The target was a HEPN domain-containing protein from Synechococcales, possibly a single domain of the full protein. Its binding site was a mostly helical surface with adjoining loops.

Target sequence: MQGQGFHAQACYLAAQAAEKALKALVVATGVTPPHSHSLERLMELLDRQGLNVEPLRELRLKALTRMSSQTRYPQGDEAPADLFDAHDSEPALETATSVVGLATALLAG

Starting nanobody (VHH): QVQLQESGGGLVQPGGSLRLSCAASGSISSFNLLGWYRQPPGKQREWVATILSDGGTYYADSVKGRFAISRDNAKNTVYLQMNDLKPEDTAVYYCNAQIRRYESWGQGTQVTVSS

Modelled complex:
């Protein structure tokens, strides 16, 4: 049943996309990105590099960071299908789309 | 370098609407992010909305569904349509333009939502 794992996988991929976008932006500022999965920490590093990151601060990055952690199981599973639904995946996808769009715009120039 | 000038603020009753304009002295297409911020009385300035050069729009949760940002590159103007205004929307509204680390801010326009 494809829908069973869809929402958990969407949350995981959303968190990964947002993380990769922010790390790309950190690299573009000349800094080696940390091994952190925290979007908030990556945003703080960008702020220190002189970028106005206030649109990113207003997004629910902490919730998205927790979803990245919660979609990983100690045994290597991606995420339990039963723990996630559209109430989880729709905000996560929206937030990740916003992070990617804003990070891409900040990167361009 | 580029100068931004806001207009369209004023006094409005709760539930009312206002449209703010931000006129730029140069091409707004030179900036990757154009946005609106606001500073409520006694509080720090907070982000409201952003429009990207490709037309993508983003909003703070407190204004989603009520505010709409837009741009007119030919007129070098950014707009904020504010609908269903609430007393908590009372603030000085600022226009911002950003490319990389460079920013330009307008002078601000007062919006007051009160009976």
């Amino acid at each position: 049943m494809q829908g069973q794992g869809f929402h958990a996988q969407a949350c995981y991929l959303a968190a990964q996309a947002a993380e990769k976008a922010l790390k790309a932006l950190v690299v573009a500022t000349g800094v080696t990105p940390p091994h952190s999965h925290s979007l908030e920490r990556l945003m703080e590093l960008l702020d220190r590099q002189g970028l106005n990151v206030e649109p990113l601060r207003e997004l629910r990055l902490k919730a998205l960071t927790r979803m990245s952690s919660q979609t990983r199981y100690p045994q290597g599973d991606e995420a339990p299908a039963d723990l996630f639904d559209a109430h989880d995946s729709e905000p996560a996808l929206e937030t990740a789309t916003s992070v990617v769009g804003l990070a891409t715009a900040l990167l361009a120039g | 370098q580029v100068q931004l000038q806001e207009s369209g603020g004023g006094l409005v009753q709760p539930g009312g609407s206002l449209r703010l304009s931000c006129a730029a002295s140069g091409s707004i297409s030179s900036f990757n992010l154009l946005g609106w911020y606001r500073q409520p009385p006694g509080k720090q300035r907070e982000w409201v909305a952003t429009i990207l050069s490709d037309g993508g729009t983003y909003y703070a949760d407190s204004v989603k569904g009520r505010f709409a940002i837009s741009r007119d590159n030919a007129k070098n103007t950014v707009y904020l349509q504010m609908n269903d205004l609430k007393p908590e929307d009372t603030a000085v509204y600022y226009c911002n333009a950003q490319i990389r680390r460079y920013e330009s801010w307008g002078q601000g326009t007062q919006v007051t939502v009160s009976s």

The binder's CDR1 and CDR2 lay along the target helix bearing Leu102, Ala105 and Leu106, while CDR3 and the framework met the target around Asn52. Numbering is sequential along each chain, not by an antibody scheme. All structures and binding effects here were predicted by computer, not measured. Each mutant was compared with the parent sequence, meaning the best design up to that point.

## Mutant 1: R101K and E103Y

In CDR3, Arg101 hydrogen-bonded to the backbone of target Gln49, and Glu103 to target Asn52. With R101K and E103Y, the binder was predicted to grip the target far worse. No reliable bound structure emerged, so disruption of those bonds was only a possible explanation.

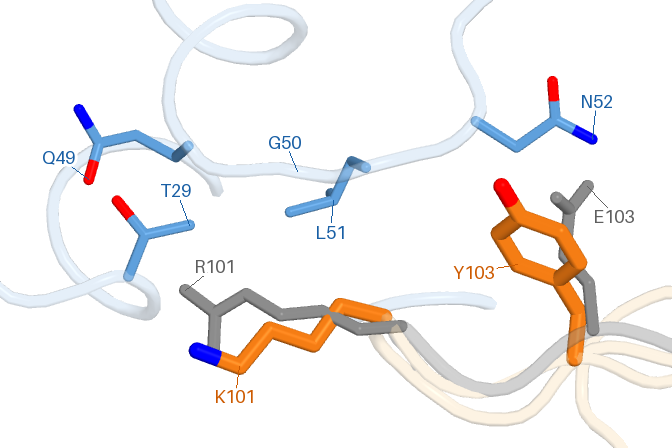
R101K and E103Y near target Gln49 and Asn52, with old side chains gray, new ones orange and target residues blue. Each close-up shows one of several predicted models, with close polar atoms joined by dashes; the description keeps to bonds found in a majority of the models.

## Mutant 2: Q98H

Q98H replaced a CDR3 glutamine that rested against target Leu106. Predicted affinity decreased sharply from that of the parent sequence. The new contacts were uncertain, but a rigid ring may have fitted poorly where a flexible amide had sat.

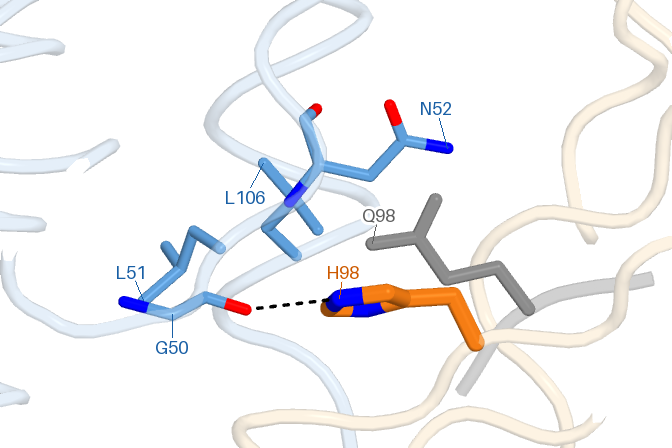
Q98H beside target Leu51, Asn52 and Leu106.

## Mutant 3: L33Y and Y58F

Leu33 in CDR1 touched target Ala105 and Leu106, while Tyr58 in CDR2 touched target Ser98 and Leu102. For the L33Y and Y58F variant, computed affinity fell steeply. Without a dependable structure, the added ring could not be judged apart from the removed hydroxyl.

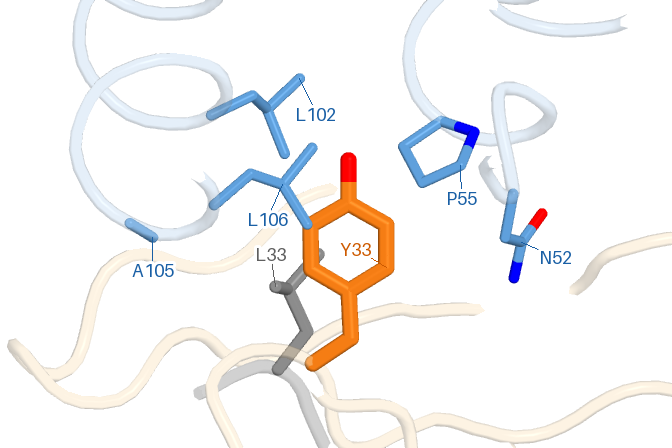
L33Y among target Leu102, Ala105 and Leu106.

## Mutant 4: L33F and R100K

L33F changed the same helix-facing leucine, and R100K shortened a CDR3 residue lying against target Gly109. The model reported severely impaired binding and could not place the binder convincingly. Crowding by the ring was plausible, though either swap could have contributed.

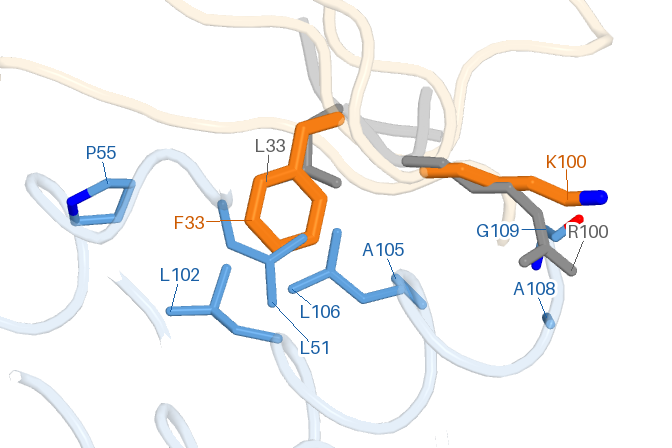
L33F and R100K with target Ala105, Leu106 and Gly109.

## Mutant 5: L33Y

Here L33Y came alone, at the contact with target Ala105 and Leu106. This binder was expected to grip far worse, so the swap sufficed for a large loss without Y58F. Its placement was unresolved, but a space suited to leucine probably could not accommodate an aromatic ring.

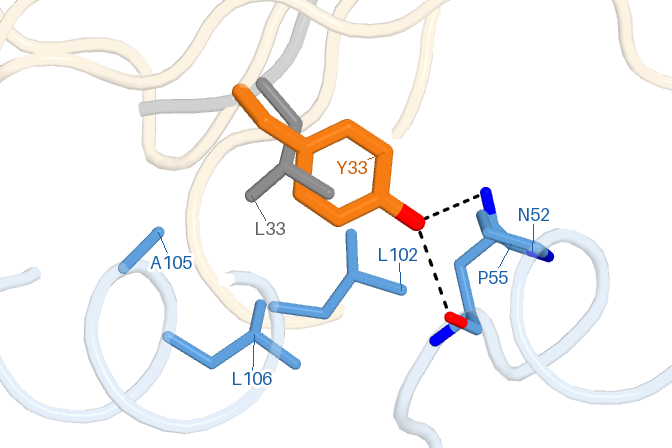
L33Y near target Pro55, Leu102, Ala105 and Leu106.

## Mutant 6: N32S and Y58L

Asn32 in CDR1 touched target Ala105 and Ala108 and hydrogen-bonded to their backbones; binder Tyr58 lay against target Ser98 and Leu102. Following N32S and Y58L, predicted affinity increased, and both swaps entered the parent sequence.

Binder Ser32 kept the bond to Ala105 but released Ala108, and Leu58 retained the tyrosine's partners. Binder Leu33 left Ala105 and, along with binder Leu52, gained contact with target Leu102. Framework Asp61 formed a salt bridge with target Arg60. Smaller side chains may have let the loops settle around the helix, although neither swap was isolated.

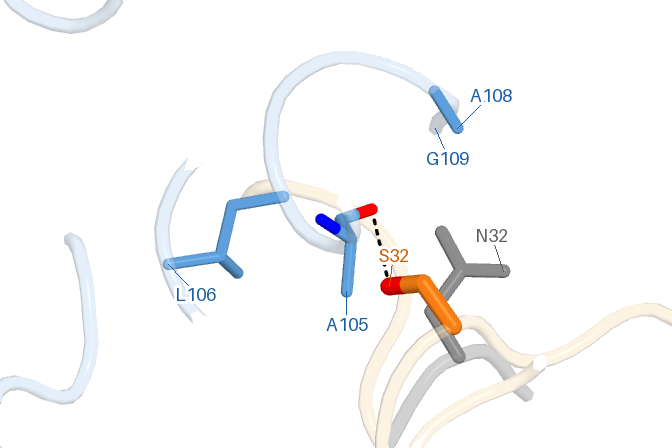
N32S beside target Ala105 and Ala108.

## Mutant 7: T50Y and R100E

Thr50 in CDR2 only grazed target Pro55, and binder Arg100 still met target Gly109. With T50Y and R100E, modelled affinity fell far below that of the new parent sequence. No trustworthy contacts were available to distinguish the effects of added bulk and reversed charge.

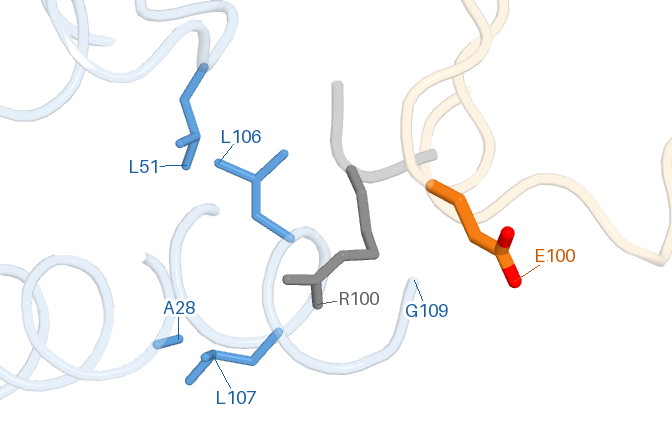
R100E near target Leu51, Leu106 and Gly109.

## Mutant 8: S32V and R100Q

S32V replaced the serine bonded to the backbone of target Ala105, and R100Q the arginine beside target Gly109. The prediction was greatly impaired binding, with no settled arrangement. Valine has no hydroxyl to donate a hydrogen bond, which may have mattered, but the glutamine's share was unknown.

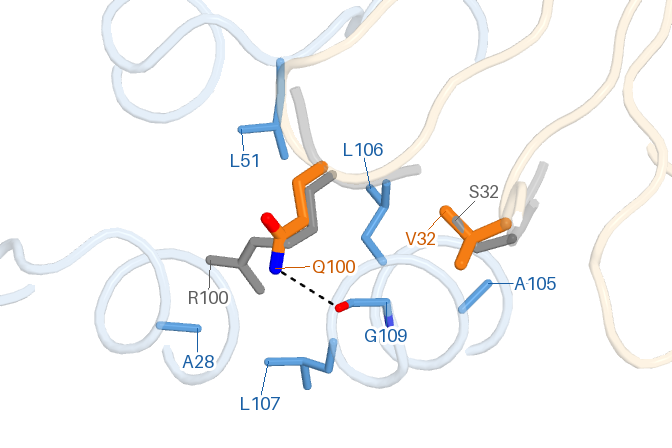
S32V and R100Q with target Ala105, Leu106 and Gly109.

## Mutant 9: T50M and R101T

Binder Thr50 brushed target Pro55, while binder Arg101 bonded to the backbone of target Gln49. With T50M and R101T, the predicted grip was far weaker. The geometry remained uncertain; methionine might have been too long for its space, or threonine too short to reach the backbone.

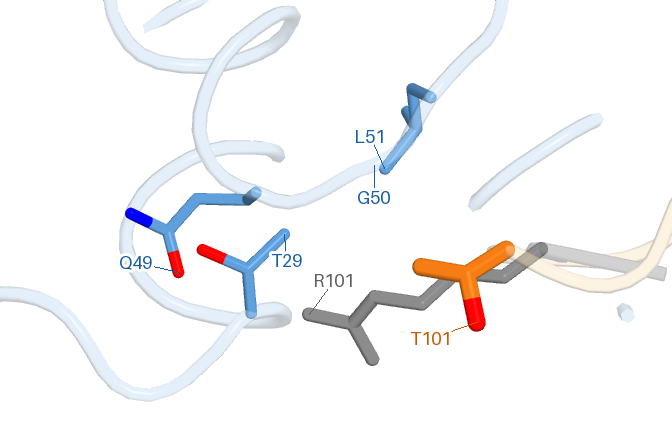
R101T near target Thr29 and Gln49.

## Mutant 10: L58W and R100K

Binder Leu58 sat against target Ser98 and Leu102, and binder Arg100 against target Gly109. After L58W and R100K, computed affinity decreased greatly. No clear complex was obtained. Tryptophan may have overfilled a site that had accepted tyrosine and leucine, though the lysine could also have been responsible.

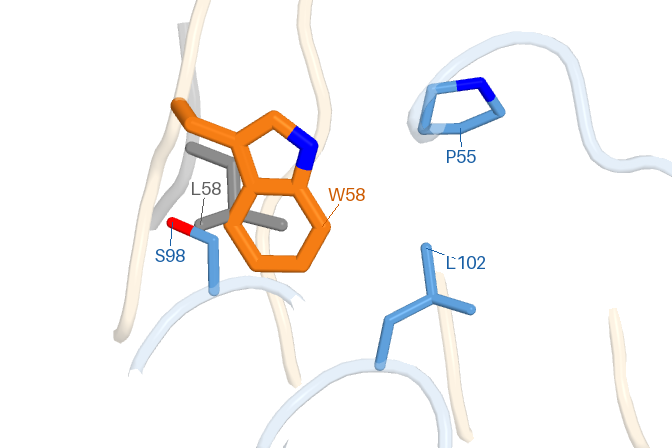
L58W beside target Pro55, Ser98 and Leu102.

## Mutant 11: L33Y and L52I

Binder Leu33 now touched target Leu102 and Leu106, and binder Leu52 touched target Gly101 and Leu102. For the L33Y and L52I variant, predicted affinity fell sharply. Contacts could not be assigned, but the result again suggested that an aromatic ring was unwelcome at position 33.

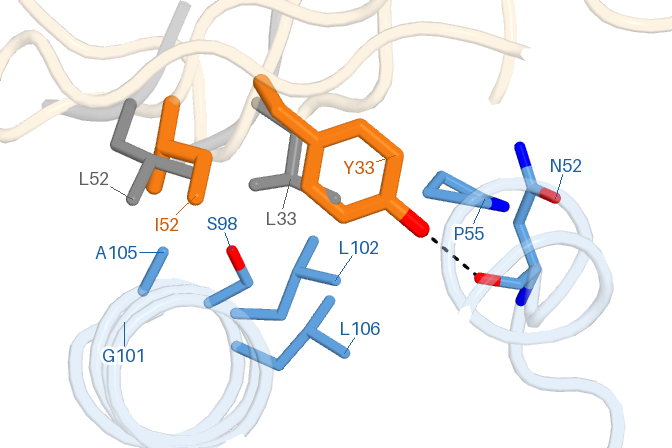
L33Y and L52I with target Gly101, Leu102 and Leu106.

## Mutant 12: G56S

G56S changed a CDR2 glycine with no consistent target contact. Modelled binding was essentially unaltered, and the swap was not kept. The serine found no steady partner either, which probably explained the indifference. Binder Leu33 regained target Ala105, while it and binder Leu52 lost target Leu102.

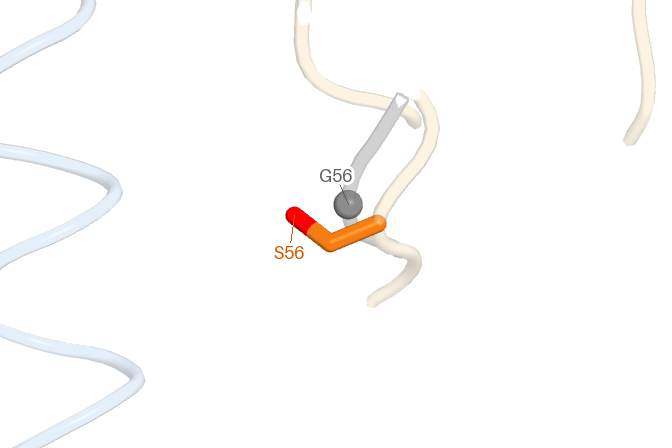
G56S, with no target residue close enough to draw.

## Mutant 13: S32I and R100K

S32I removed the serine bonded to target Ala105, and R100K altered the contact with target Gly109. This binder was predicted to hold the target far less well, and its position was indeterminate. As with valine, a branched nonpolar residue at position 32 was a plausible but unisolated cause.

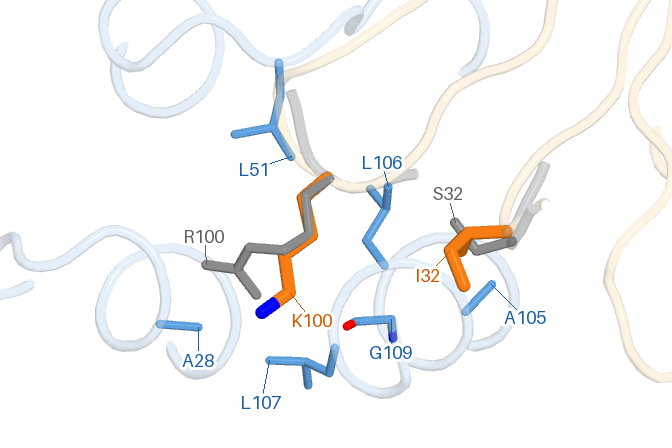
S32I and R100K near target Ala105 and Gly109.

## Mutant 14: R100T

R100T alone replaced the arginine resting on target Gly109. Predicted affinity increased, and the swap joined the parent sequence.

Thr100 touched target Leu51 and hydrogen-bonded to the backbone of target Leu106. Binder Ser32 also reached Leu106, binder Gln98 bonded to the backbone of target Asn52, and binder Ile99 left Gly109. A short, uncharged side chain seemed to suit these leucine-rich surroundings better than arginine.

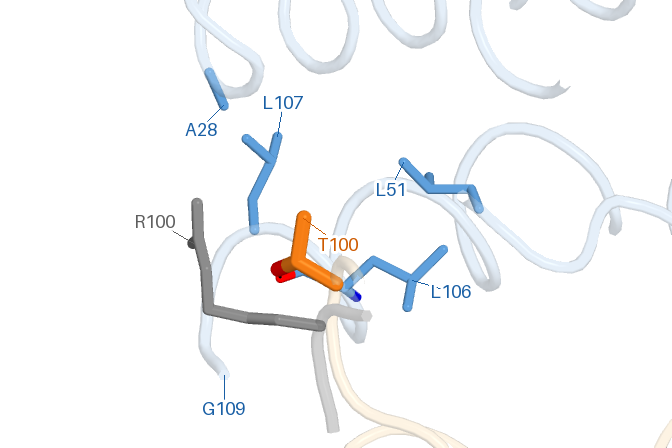
R100T among target Leu51, Leu106 and Gly109.

## Mutant 15: T50Y and R101T

Binder Thr50 lightly contacted target Pro55 and Leu102. Binder Arg101 now leaned on target Thr29 and bonded to the backbones of target Thr29 and Gln49. For T50Y with R101T, computed affinity fell heavily, leaving no credible structure. Crowding at position 50 or loss of the arginine's reach could each have contributed.

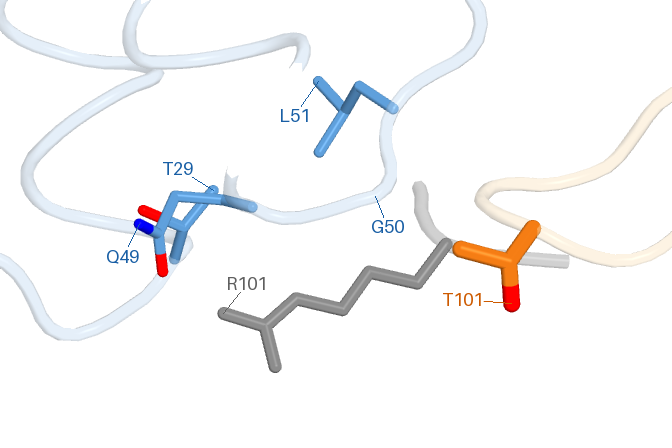
R101T beside target Thr29, Gln49 and Leu51.

## Mutant 16: S32T and L52V

Binder Ser32 bonded to target Ala105 and touched Leu106, while binder Leu52 spanned target Gly101, Leu102 and Ala105. The model indicated impaired binding for S32T with L52V.

Thr32 preserved the hydrogen bond but traded Leu106 for target Ala108, and Val52 reached only Ala105. The salt bridge from framework Lys64 to target Glu94 disappeared, as did binder Gln98's bond to target Asn52 and binder Thr100's contact with target Leu51. Despite some regained contacts elsewhere, thinner coverage of the helix may have unsettled the interface.

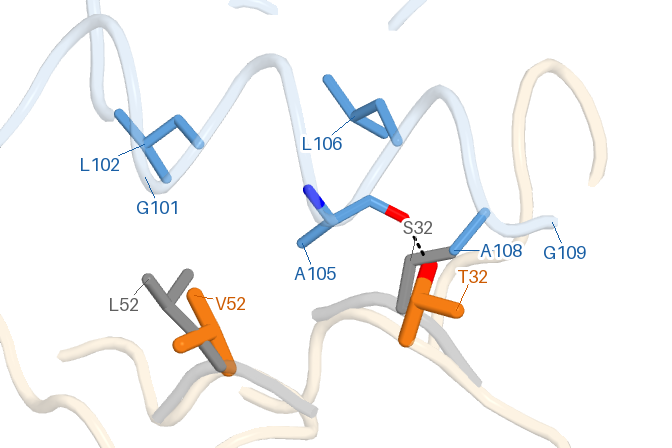
S32T and L52V with target Gly101, Leu102, Ala105 and Ala108.

## Mutant 17: T100E

T100E replaced the threonine that touched target Leu51 and bonded to target Leu106. The expected grip was far worse. Although no firm structure resulted, a likely reason was the cost of stripping water from a carboxylate among nonpolar side chains.

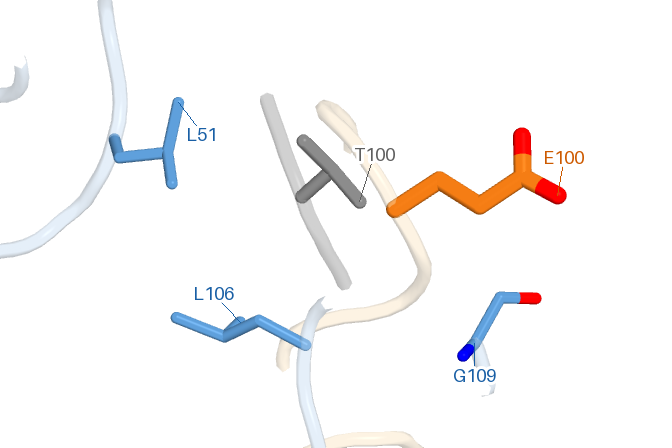
T100E near target Leu51, Leu106 and Gly109.

## Mutant 18: I99T and T100L

Binder Ile99 only skimmed target Leu106, while binder Thr100 engaged target Leu51 and the Leu106 backbone. Following I99T and T100L, modelled affinity increased, and both swaps were carried forward.

Thr99 remained marginal, but Leu100 exchanged the threonine's contacts for target Leu25 and Ala28. Binder Gln98 lost target Leu106, and binder Arg101 lost its bond to target Thr29. Burying the new hydrophobic patch probably outweighed these losses, though the swaps were not tested separately.

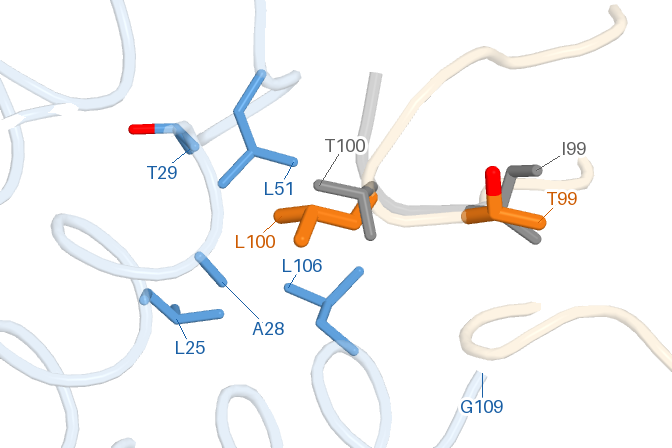
T100L and I99T with target Leu25, Ala28, Leu51 and Leu106.

## Mutant 19: T50I and N96R

Binder Thr50 made glancing contact with target Pro55 and Leu102, as did Asn96 in CDR3 with target Asn52. For the T50I and N96R variant, predicted affinity fell far below that of the parent sequence.

Ile50 nestled against Pro55 and Leu102, and Arg96 formed a hydrogen bond with Asn52 and a salt bridge with target Glu54. However, framework Tyr37 lost its bond to Asn52, framework Trp47 left Glu54, and binder Gln98 no longer rested on Asn52. The arginine may have displaced better partners, but the contacts alone did not explain so large a loss.

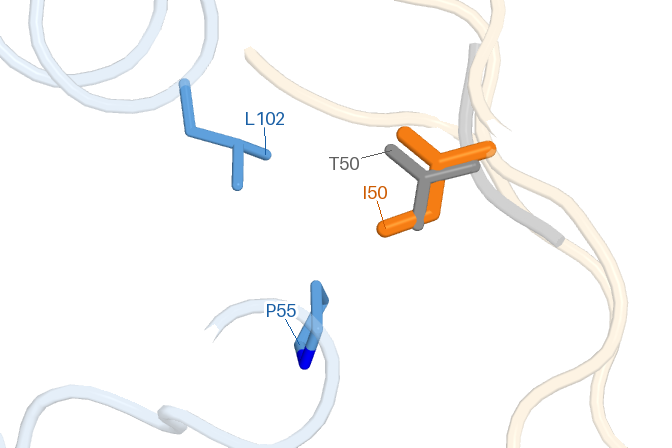
T50I beside target Pro55 and Leu102.

## The resulting design

The best design was mutant 18, predicted to bind far better than the start. Its net swaps were N32S, Y58L, I99T and R100L.

Final sequence: QVQLQESGGGLVQPGGSLRLSCAASGSISSFSLLGWYRQPPGKQREWVATILSDGGTLYADSVKGRFAISRDNAKNTVYLQMNDLKPEDTAVYYCNAQTLRYESWGQGTQVTVSS

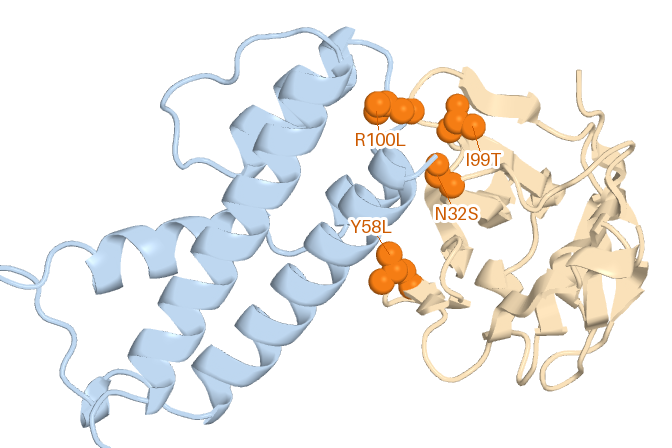
The whole final complex, with the target pale blue, the binder pale orange and side chains that differ from the start as orange spheres.

## What this target wants

The predictions favored aliphatic side chains along the target helix from Ser98 to Leu106, supplied by binder Leu33, Leu52 and Leu58. Beside them, they favored a small hydrogen-bond donor, Ser32, facing the backbone of target Ala105. Binder position 100 did well with threonine and best, alongside Thr99, with a leucine reaching target Leu25 and Ala28.

They also favored preserving the polar network in which binder Tyr37, Gln98 and Glu103 bonded to target Asn52, and binder Arg101 reached the target backbone, finally at Ala28. The framework contributed further through Trp47 against target Glu54, Pro55 and Glu58, and Lys64 paired with target Glu94.

The clearest things to avoid in the binder, each tested alone, were tyrosine at 33, histidine at 98 and glutamate at 100. Paired swaps argued more tentatively against phenylalanine at 33, beta-branched residues at 32 and 52, larger residues at 50, tryptophan at 58, arginine at 96, and replacing Arg101 or Glu103.